# Side-chain substitutions in a minibinder for a Flavobacterium GLPGLI family protein

The target was a GLPGLI family protein from Flavobacterium.

Target sequence: MKGLLLVIVYLFVGFTNETTSYYSAKYKMISNLSKELKIDSKSQIGDYFLGGLVYNFVSTSKVCFLKTTESLNNDGIVSNVSGDENIFINYQNGVVSYKLDNQENFKYDKVTFKKTQIEKKILGFKAIKYVSEDNNIAVYVTEELPWYIQPCIFNTKQFNGSIIRFENKKANYGFELIEYKKEDKTNKEDNTINKVLNLKESKDLRIKKCPFFES

Starting binder sequence: MVEIKKVEQKGNFTIIEYEKKGRVSTLIVFAEVEDVEASSDEDEIEFVIKLKKKVGPIPLAALEGDKVVLAKLVFPSSDSKPELIYTLRKKKR

Predicted structure:
């Protein structure tokens, strides 16, 4: 009896360890900043603006969050801003928060998308364009990557694939995937993932527009 | 001493040129800006950036010459004035 119990415990531990990997996904910001500045395509400034804004999102099948990246090209300079610099999503209950303290949790307002006939190749992946009913938001979805890899714009599974490009027309910006990597989690990432899984629904949970859909 | 040299709005973003100790630098705020004030001491510059409206996430980029030296994505507090306080500090070694 006791030996059989030990075998069962080992099998459970093995299964849970196998599911603890995560994806790191880098999205670059897309904007017409170079066009607005009338930057020549040969300009060194144009190259900096087009390649300078990169954001790292961590995801598993259960969570998604923005990883803070302070040290892009900035040895010797430190900055601070008023406001929040992170966003966390618990996919299991749809809870979204800017902080891991369960004080100001919310859910995204639901937005309906329609599929278009437009496709685009991004990082060698076929991606289909979907557009919100008001035509303000576009997403490009590839079924060749896991659905949970996305820049924190949906709090539940919305499509059968990854959002590898996002556009907000009125705000004139977006994100496009430039790099992804499956990684074994470290103690630091594991701690953050567990804290995101502890984000809870409340009786009076607020419904808010996804912040990336604002204009 | 810090001086705001130029505040130029280009659609959904604002370009702020500023000068300290003869060096001209640029801050780009992806929001419509109503006003910006700057103050400094020996090691730090503080910008108080009044936004025209409360918006979603605000990308920020700081440039030295042609190089992006800092990039952030900021979610403004819903409970505060539509303003962004941004500080730059030289790291001491």
């Amino acid at each position: 009896m006791k030996g059989l119990l030990l075998v069962i415990v080992y099998l459970f531990v093995g299964f849970t360890n196998e599911t603890t990997s995560y994806y790191s996904a880098k999205y670059k910001m897309i904007s017409n900043l170079s066009k607005e500045l009338k930057i020549d395509s040969k300009s060194q400034i144009g190259d900096y603006f087009l390649g300078g804004l990169v954001y790292n999102f961590v995801s598993t099948s259960k969570v998604c969050f923005l990883k803070t990246t302070e040290s892009l090209n900035n040895d010797g300079i430190v900055s601070n801003v008023s406001g929040d610099e992170n966003i966390f999503i618990n996919y299991q209950n749809g809870v979204v928060s800017y902080k891991l303290d369960n004080q100001e949790n919310f859910k995204y307002d639901k937005v309906t998308f329609k599929k278009t006939q437009i496709e685009k190749k991004i990082l060698g992946f076929k991606a289909i364009k979907y557009v919100s009913e008001d035509n303000n938001i576009a997403v490009y979805v590839t079924e060749e990557l896991p659905w949970y890899i996305q820049p924190c714009i949906f709090n539940t599974k919305q499509f059968n694939g990854s959002i590898i490009r996002f556009e907000n027309k009125k705000a004139n910006y977006g994100f496009e995937l430039i790099e992804y990597k499956k990684e074994d989690k470290t103690n630091k990432e594991d701690n953050t993932i567990n804290k995101v899984l502890n984000l809870k629904e409340s009786k009076d949970l607020r419904i808010k527009k996804c912040p990336f859909f604002e204009s | 001493m810090v001086e705001i040299k130029k505040v130029e709005q280009k659609g959904n973003f604002t370009i702020i040129e500023y000068e300290k100790k003869g060096r001209v630098s640029t801050l780009i705020v992806f929001a419509e800006v109503e006003d910006v004030e700057a103050s400094s001491d020996e090691d730090e510059i503080e910008f108080v950036i009044k936004l025209k409206k409360k918006v979603g996430p605000i990308p920020l980029a700081a440039l030295e010459g042609d190089k992006v030296v800092l990039a952030k994505l900021v979610f403004p507090s819903s409970d505060s004035k539509p303003e962004l306080i941004y500080t730059l500090r030289k790291k001491k070694r």

All structures and binding effects here were computed, and none has been tested experimentally.

## E64S + L73E

Following E64S + L73E, the binder was predicted to bind far less tightly than the starting design. Its Leu73 had nestled against the target's Tyr55, Leu66 and Phe212, while its Glu64 only grazed target Ile77. The candidate could not be placed reliably on the target, plausibly because burying a carboxylate among hydrophobic side chains is costly.

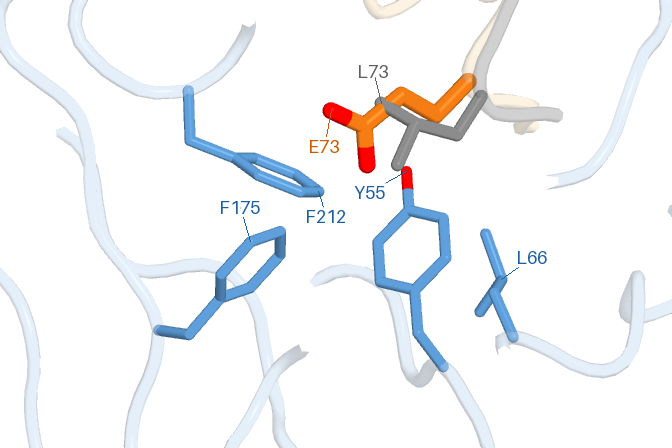
L73E, with the old side chain in gray, the new one in orange, and target Tyr55, Leu66, Phe175 and Phe212 in blue. Dashes in these pictures mark polar contacts in a single prediction; a bond that most other predictions lack is treated as absent in the text.

## D35S + Y86M

After D35S + Y86M, the binder showed a predicted gain in affinity and became the best design so far. Binder Tyr86 had touched target Ser79 and Val81, whereas methionine kept only Val81. Elsewhere, binder Lys72 gained a hydrogen bond to Ser79. A slimmer, flexible side chain may have suited this target strand, though D35S, without steady contacts before or after, could also have contributed.

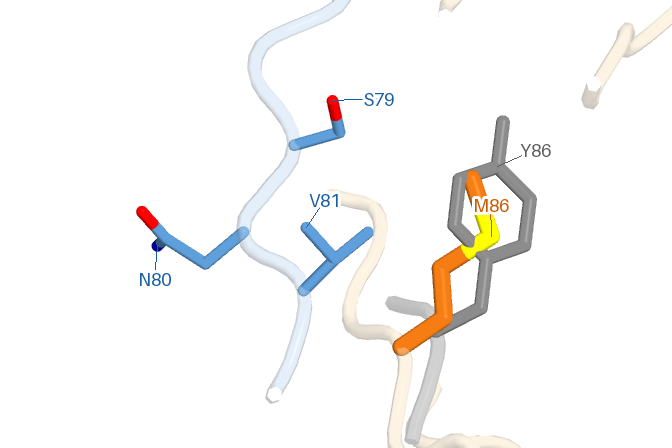
Y86M beside target Ser79, Asn80 and Val81.

## V68F + F75W

In a word, the prediction for V68F + F75W was worse, so neither was kept. Binder Phe68 retained valine's contacts with target Tyr48 and Leu72 and reached Gly52 and Leu53 too. Binder Trp75 met the same target residues as phenylalanine had, including Ile87, Tyr98 and Phe212. The extra bulk may have fitted poorly, but the contacts did not show why.

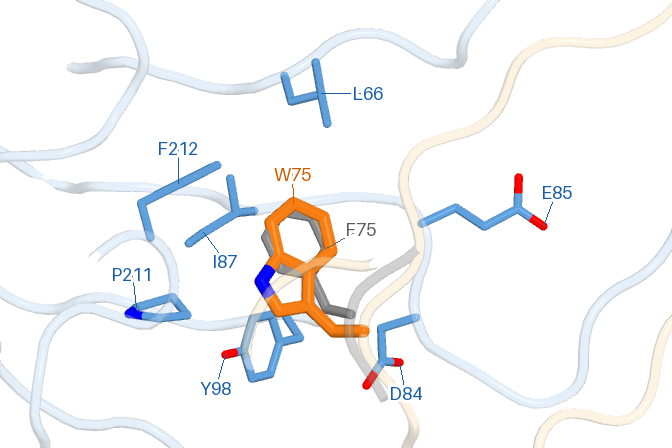
F75W among target Leu66, Ile87, Tyr98, Pro211 and Phe212.

## P57A + E64D

As a variant of the best design so far, P57A + E64D was a stronger predicted binder and took its place. Binder Ala57 kept proline's contacts with target Pro211 and Phe212, and the neighboring binder Gly56 gained a backbone hydrogen bond to target Glu214. Removing the rigid ring may have let the backbone adjust. Binder Asp64 lost glutamate's faint contact with target Ile77, and its share of the gain was unclear.

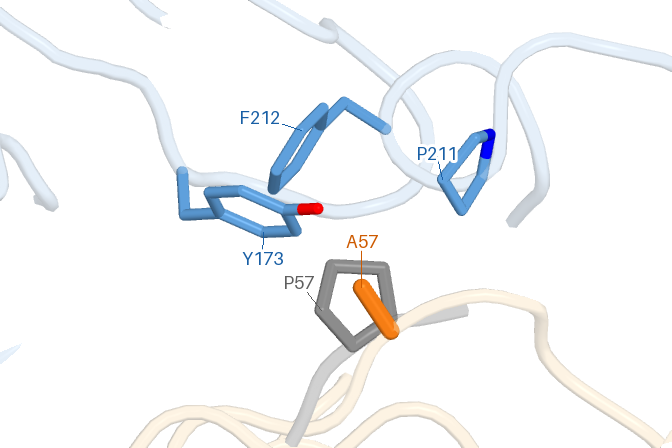
P57A near target Tyr173, Pro211 and Phe212.

## V69L + L73M

With V69L + L73M, the binder was expected to bind about as tightly as the best design so far, which stayed in place. Binder Met73 matched leucine's contacts with target Tyr55, Leu66, Phe175 and Phe212, suggesting that another flexible hydrophobic chain could serve. Binder position 69 traded packing against target Ile77 for a light touch on Leu72.

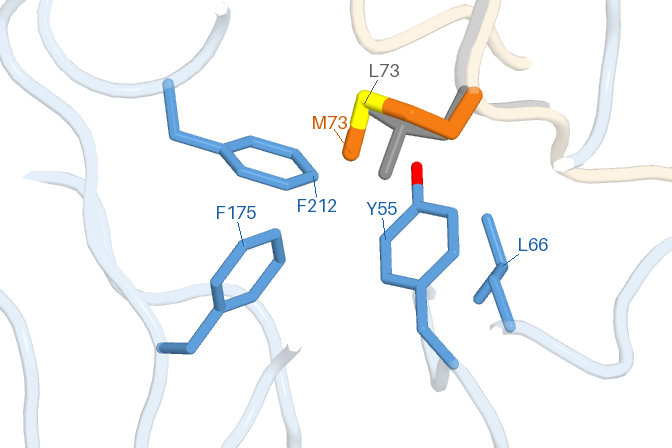
L73M with target Tyr55, Leu66, Phe175 and Phe212.

## L73F + K91E

L73F + K91E brought a loss in predicted affinity and was set aside. Binder Phe73 kept leucine's partners and added target Tyr173. Binder Glu91 preserved the backbone hydrogen bond to target Gly76 but no longer packed against it. Either an awkwardly rigid ring or the charge reversal could have been responsible.

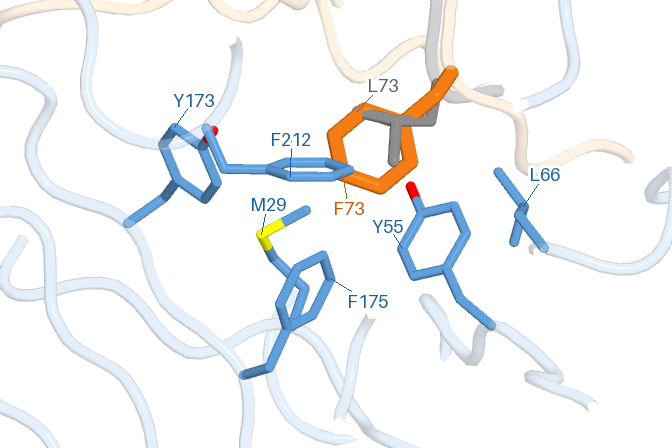
L73F among target Tyr55, Leu66, Tyr173, Phe175 and Phe212.

## V55M + L70F

The computed verdict on V55M + L70F was neutral, and neither was adopted. Binder position 70 lay against target Ser79 as either leucine or phenylalanine, and position 55 still only brushed target Glu214 and Ser215. These polar neighbors apparently offered little to larger hydrophobic groups.

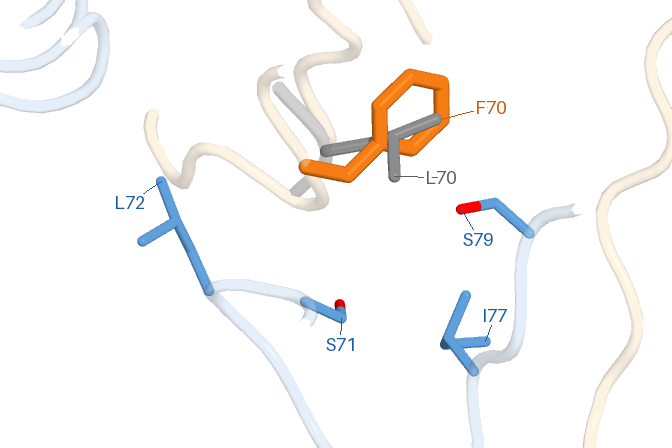
L70F near target Ser71, Leu72, Ile77 and Ser79.

## N12P + R89I

N12P + R89I was modeled as a roughly equally effective binder and was not carried forward. Binder Pro12 kept asparagine's contact with target Ala171 and added Asn172. Binder Ile89 held the same backbone hydrogen bond to target Val78 as arginine had, consistent with strand pairing that did not need the charged side chain.

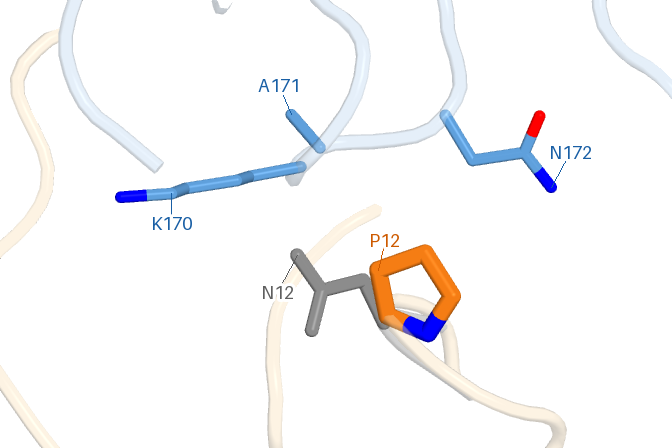
N12P beside target Lys170, Ala171 and Asn172.

## L73R + I85V

Following L73R + I85V, predicted binding was far weaker, and the candidate was dropped. Binder Arg73 reached target Tyr173 and made a backbone hydrogen bond to Tyr55, but lost leucine's contacts with Leu66 and Phe175. Binder Val85 kept its hydrogen bonds to target Ser82 while losing the packing there. Charge in a hydrophobic pocket seemed the likelier problem.

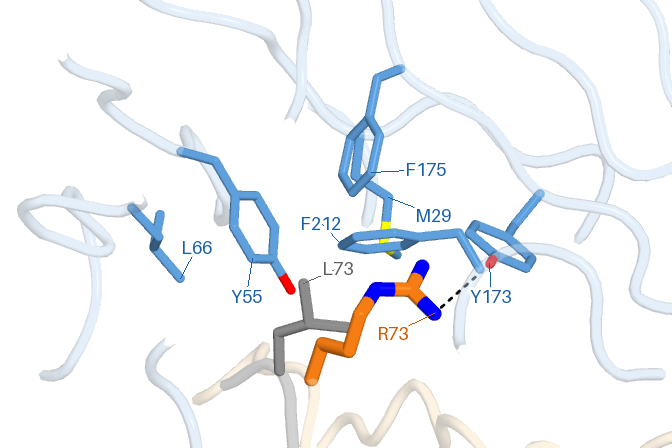
L73R among target Tyr55, Leu66, Tyr173, Phe175 and Phe212.

## F13M + V74T

After F13M + V74T, computed affinity was on par with the best design so far, which was retained. Binder Met13 stayed against target Leu33 but lost Glu36. Binder Thr74, shaped much like valine, kept target Val81 and exchanged contact with Gly83 for a hydrogen bond to the Asp84 backbone. Small gains and losses may have canceled.

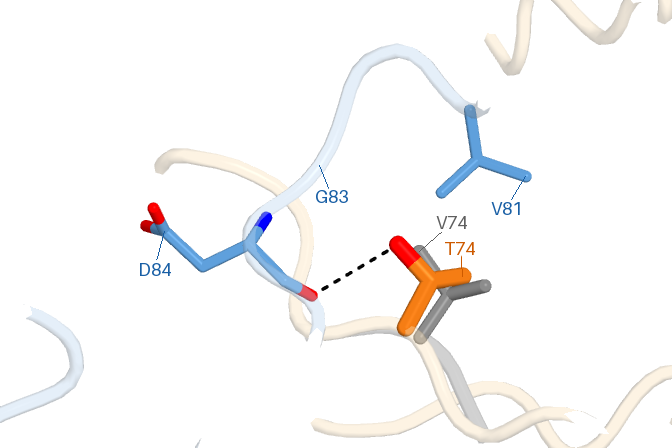
V74T beside target Val81, Gly83 and Asp84.

## I28L + A57D

Summed up briefly, the prediction for I28L + A57D was far worse. Binder Ile28 had rested on target Phe49, and binder Ala57 on target Pro211 and Phe212. The discarded candidate had no dependable bound arrangement to inspect, but an aspartate facing those nonpolar rings was a more likely cause than the conservative leucine substitution.

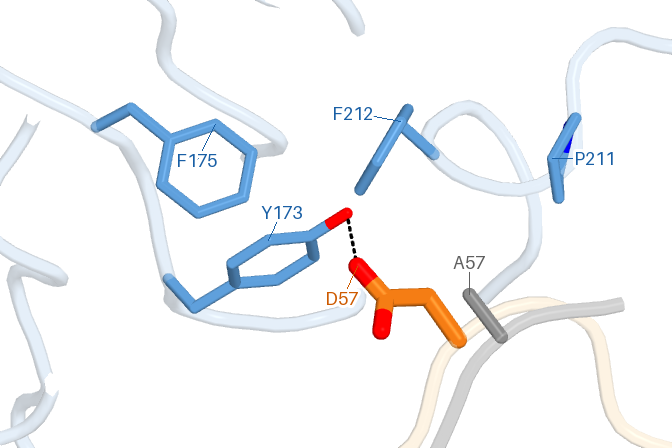
A57D near target Tyr173, Phe175, Pro211 and Phe212.

## E83H + L84N

As a variant of the best design so far, E83H + L84N was a much weaker predicted binder and went no further. Both original residues had skimmed target Ser82, with binder Leu84 also near target Val81, and neither replacement held a steady contact. Binder Leu70 and Phe75 lost some packing too. These modest changes hardly explained the result, although asparagine, a poor strand former, may have unsettled the binder's pairing strand.

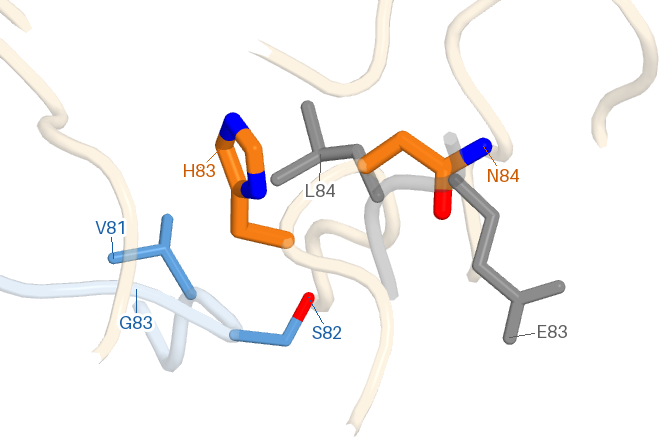
L84N and E83H beside target Val81, Ser82 and Gly83.

## A57P + F75L

With A57P + F75L, the binder was expected to bind far less tightly, and both were rejected. Binder Leu75 kept target Glu85, Asn86 and Ile87 but lost Leu66, Asp84, Tyr98, Pro211 and Phe212, suggesting that it could not fill the ring's space. As proline returned, the hydrogen bond from binder Gly56 to target Glu214 also vanished, so both substitutions may have hurt.

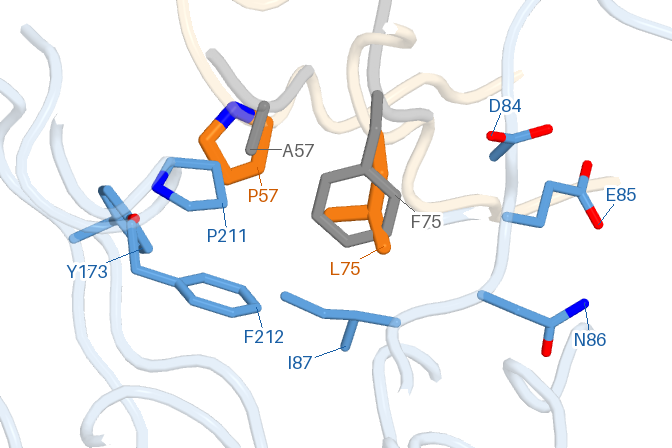
F75L and A57P with target Asp84, Glu85, Asn86, Ile87, Pro211 and Phe212.

## D66Y + V74F

D66Y + V74F produced a large loss in predicted affinity and was left behind. Binder Asp66 had touched target Ile45, while binder Val74 sat against target Val81 and Gly83. A phenyl ring may have been too large so near the target backbone, but the complex was too uncertain to blame either substitution.

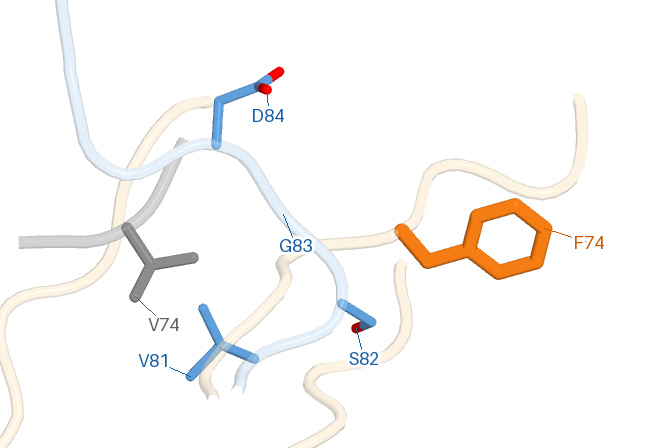
V74F laid onto the earlier design's pose, beside target Val81, Ser82, Gly83 and Asp84.

## L60D + L73K

The short verdict on L60D + L73K was far worse predicted binding, and neither was kept. Binder Leu60 had lightly touched target Leu53 and Val81, and binder Leu73 had occupied the pocket around target Tyr55 and Phe175. No convincing complex emerged, possibly because both new charges would have had to shed water against nonpolar surfaces.

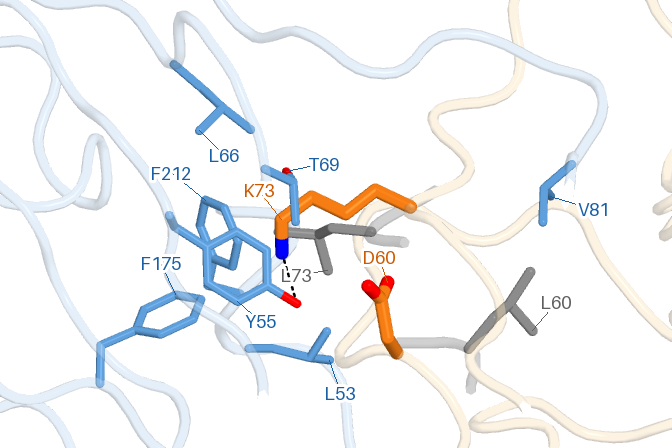
L73K and L60D with target Leu53, Tyr55, Leu66, Val81, Phe175 and Phe212.

## K10H + L88I

K10H + L88I was predicted to be about as effective as the best design so far and did not replace it. Binder His10 made fuller contact with target Glu36 than lysine had. Binder Ile88, like leucine, merely skirted target Ile77, Val78 and Ser79, so its different branching probably mattered little.

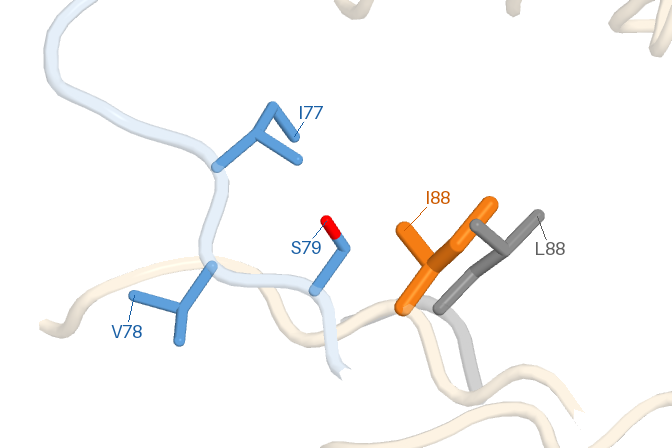
L88I alongside target Ile77, Val78 and Ser79.

## D66M + L73Y

Following D66M + L73Y, modeled binding was far weaker, and the pair was dropped. Binder Asp66 had contacted target Ile45, and binder Leu73 the hydrophobic pocket, but their replacements could not be positioned with confidence. Tyrosine may have imposed both a rigid ring and a buried hydroxyl, though an effect of D66M could not be excluded.

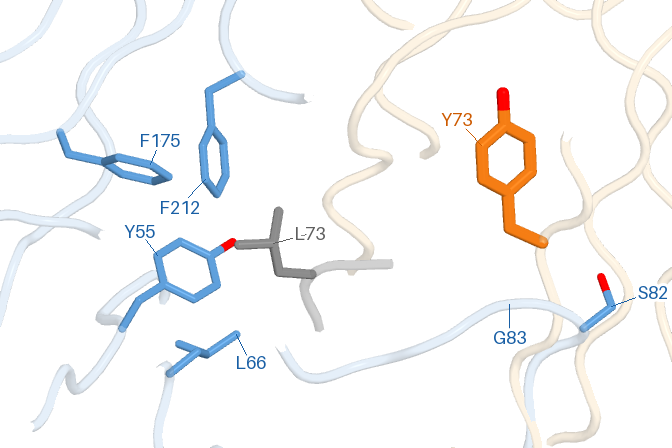
L73Y laid onto the earlier design's pose, near target Tyr55, Leu66, Phe175 and Phe212.

## F30G + F75I

After F30G + F75I, the binder showed a loss in predicted affinity, so neither was retained. Binder Gly30 gave up phenylalanine's contacts with target Met29 and Leu33. Binder Ile75 kept the backbone hydrogen bond to target Asp84 but lost Leu66, Glu85, Asn86 and Phe212. Removing either aromatic ring could have left hydrophobic surface uncovered.

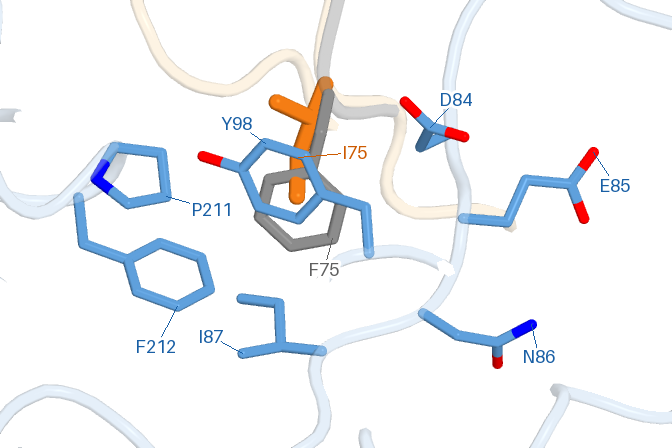
F75I among target Asp84, Ile87, Tyr98, Pro211 and Phe212.

## The final design

The best design overall carried D35S + P57A + E64D + Y86M and was predicted to bind far better than the start, with a confidently modeled interface.

Final sequence: MVEIKKVEQKGNFTIIEYEKKGRVSTLIVFAEVESVEASSDEDEIEFVIKLKKKVGAIPLAALDGDKVVLAKLVFPSSDSKPELIMTLRKKKR

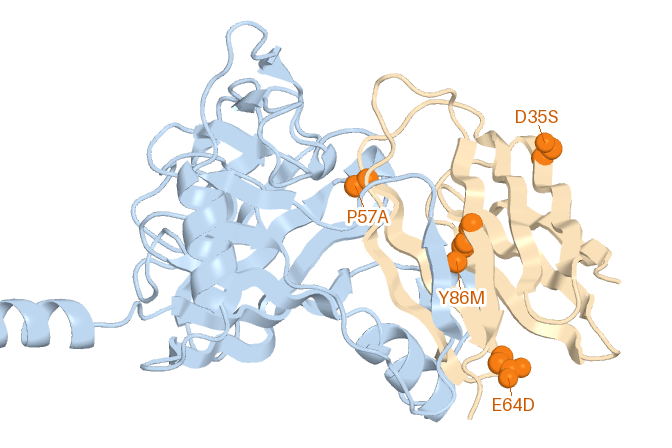
The final complex, with the target in pale blue, the binder in pale orange, and the side chains of D35S, P57A, E64D and Y86M as orange spheres.

## What this target wants from a binder

Substitutions always came in pairs, so preferences at single positions remain inferences. The predictions favored a flexible hydrophobic side chain, leucine or methionine, at binder position 73, against target Tyr55, Leu66, Phe175 and Phe212. Candidates with a charge or an aromatic ring there all fared worse. At binder position 75 they favored phenylalanine, spanning target Leu66, Ile87, Tyr98 and Phe212, over tryptophan, leucine or isoleucine.

Around those anchors, binder residues 85, 87, 89 and 91 paired through their backbones with the target stretch from Gly76 to Ser82. The predictions favored methionine at binder position 86, alanine at 57, and compact valine or threonine at 74, while positions such as 70, 88 and 89 tolerated the substitutions tried. They argued against asparagine at binder position 84, bulk at 74, and above all, charges facing the target's hydrophobic surface from 57 or 73.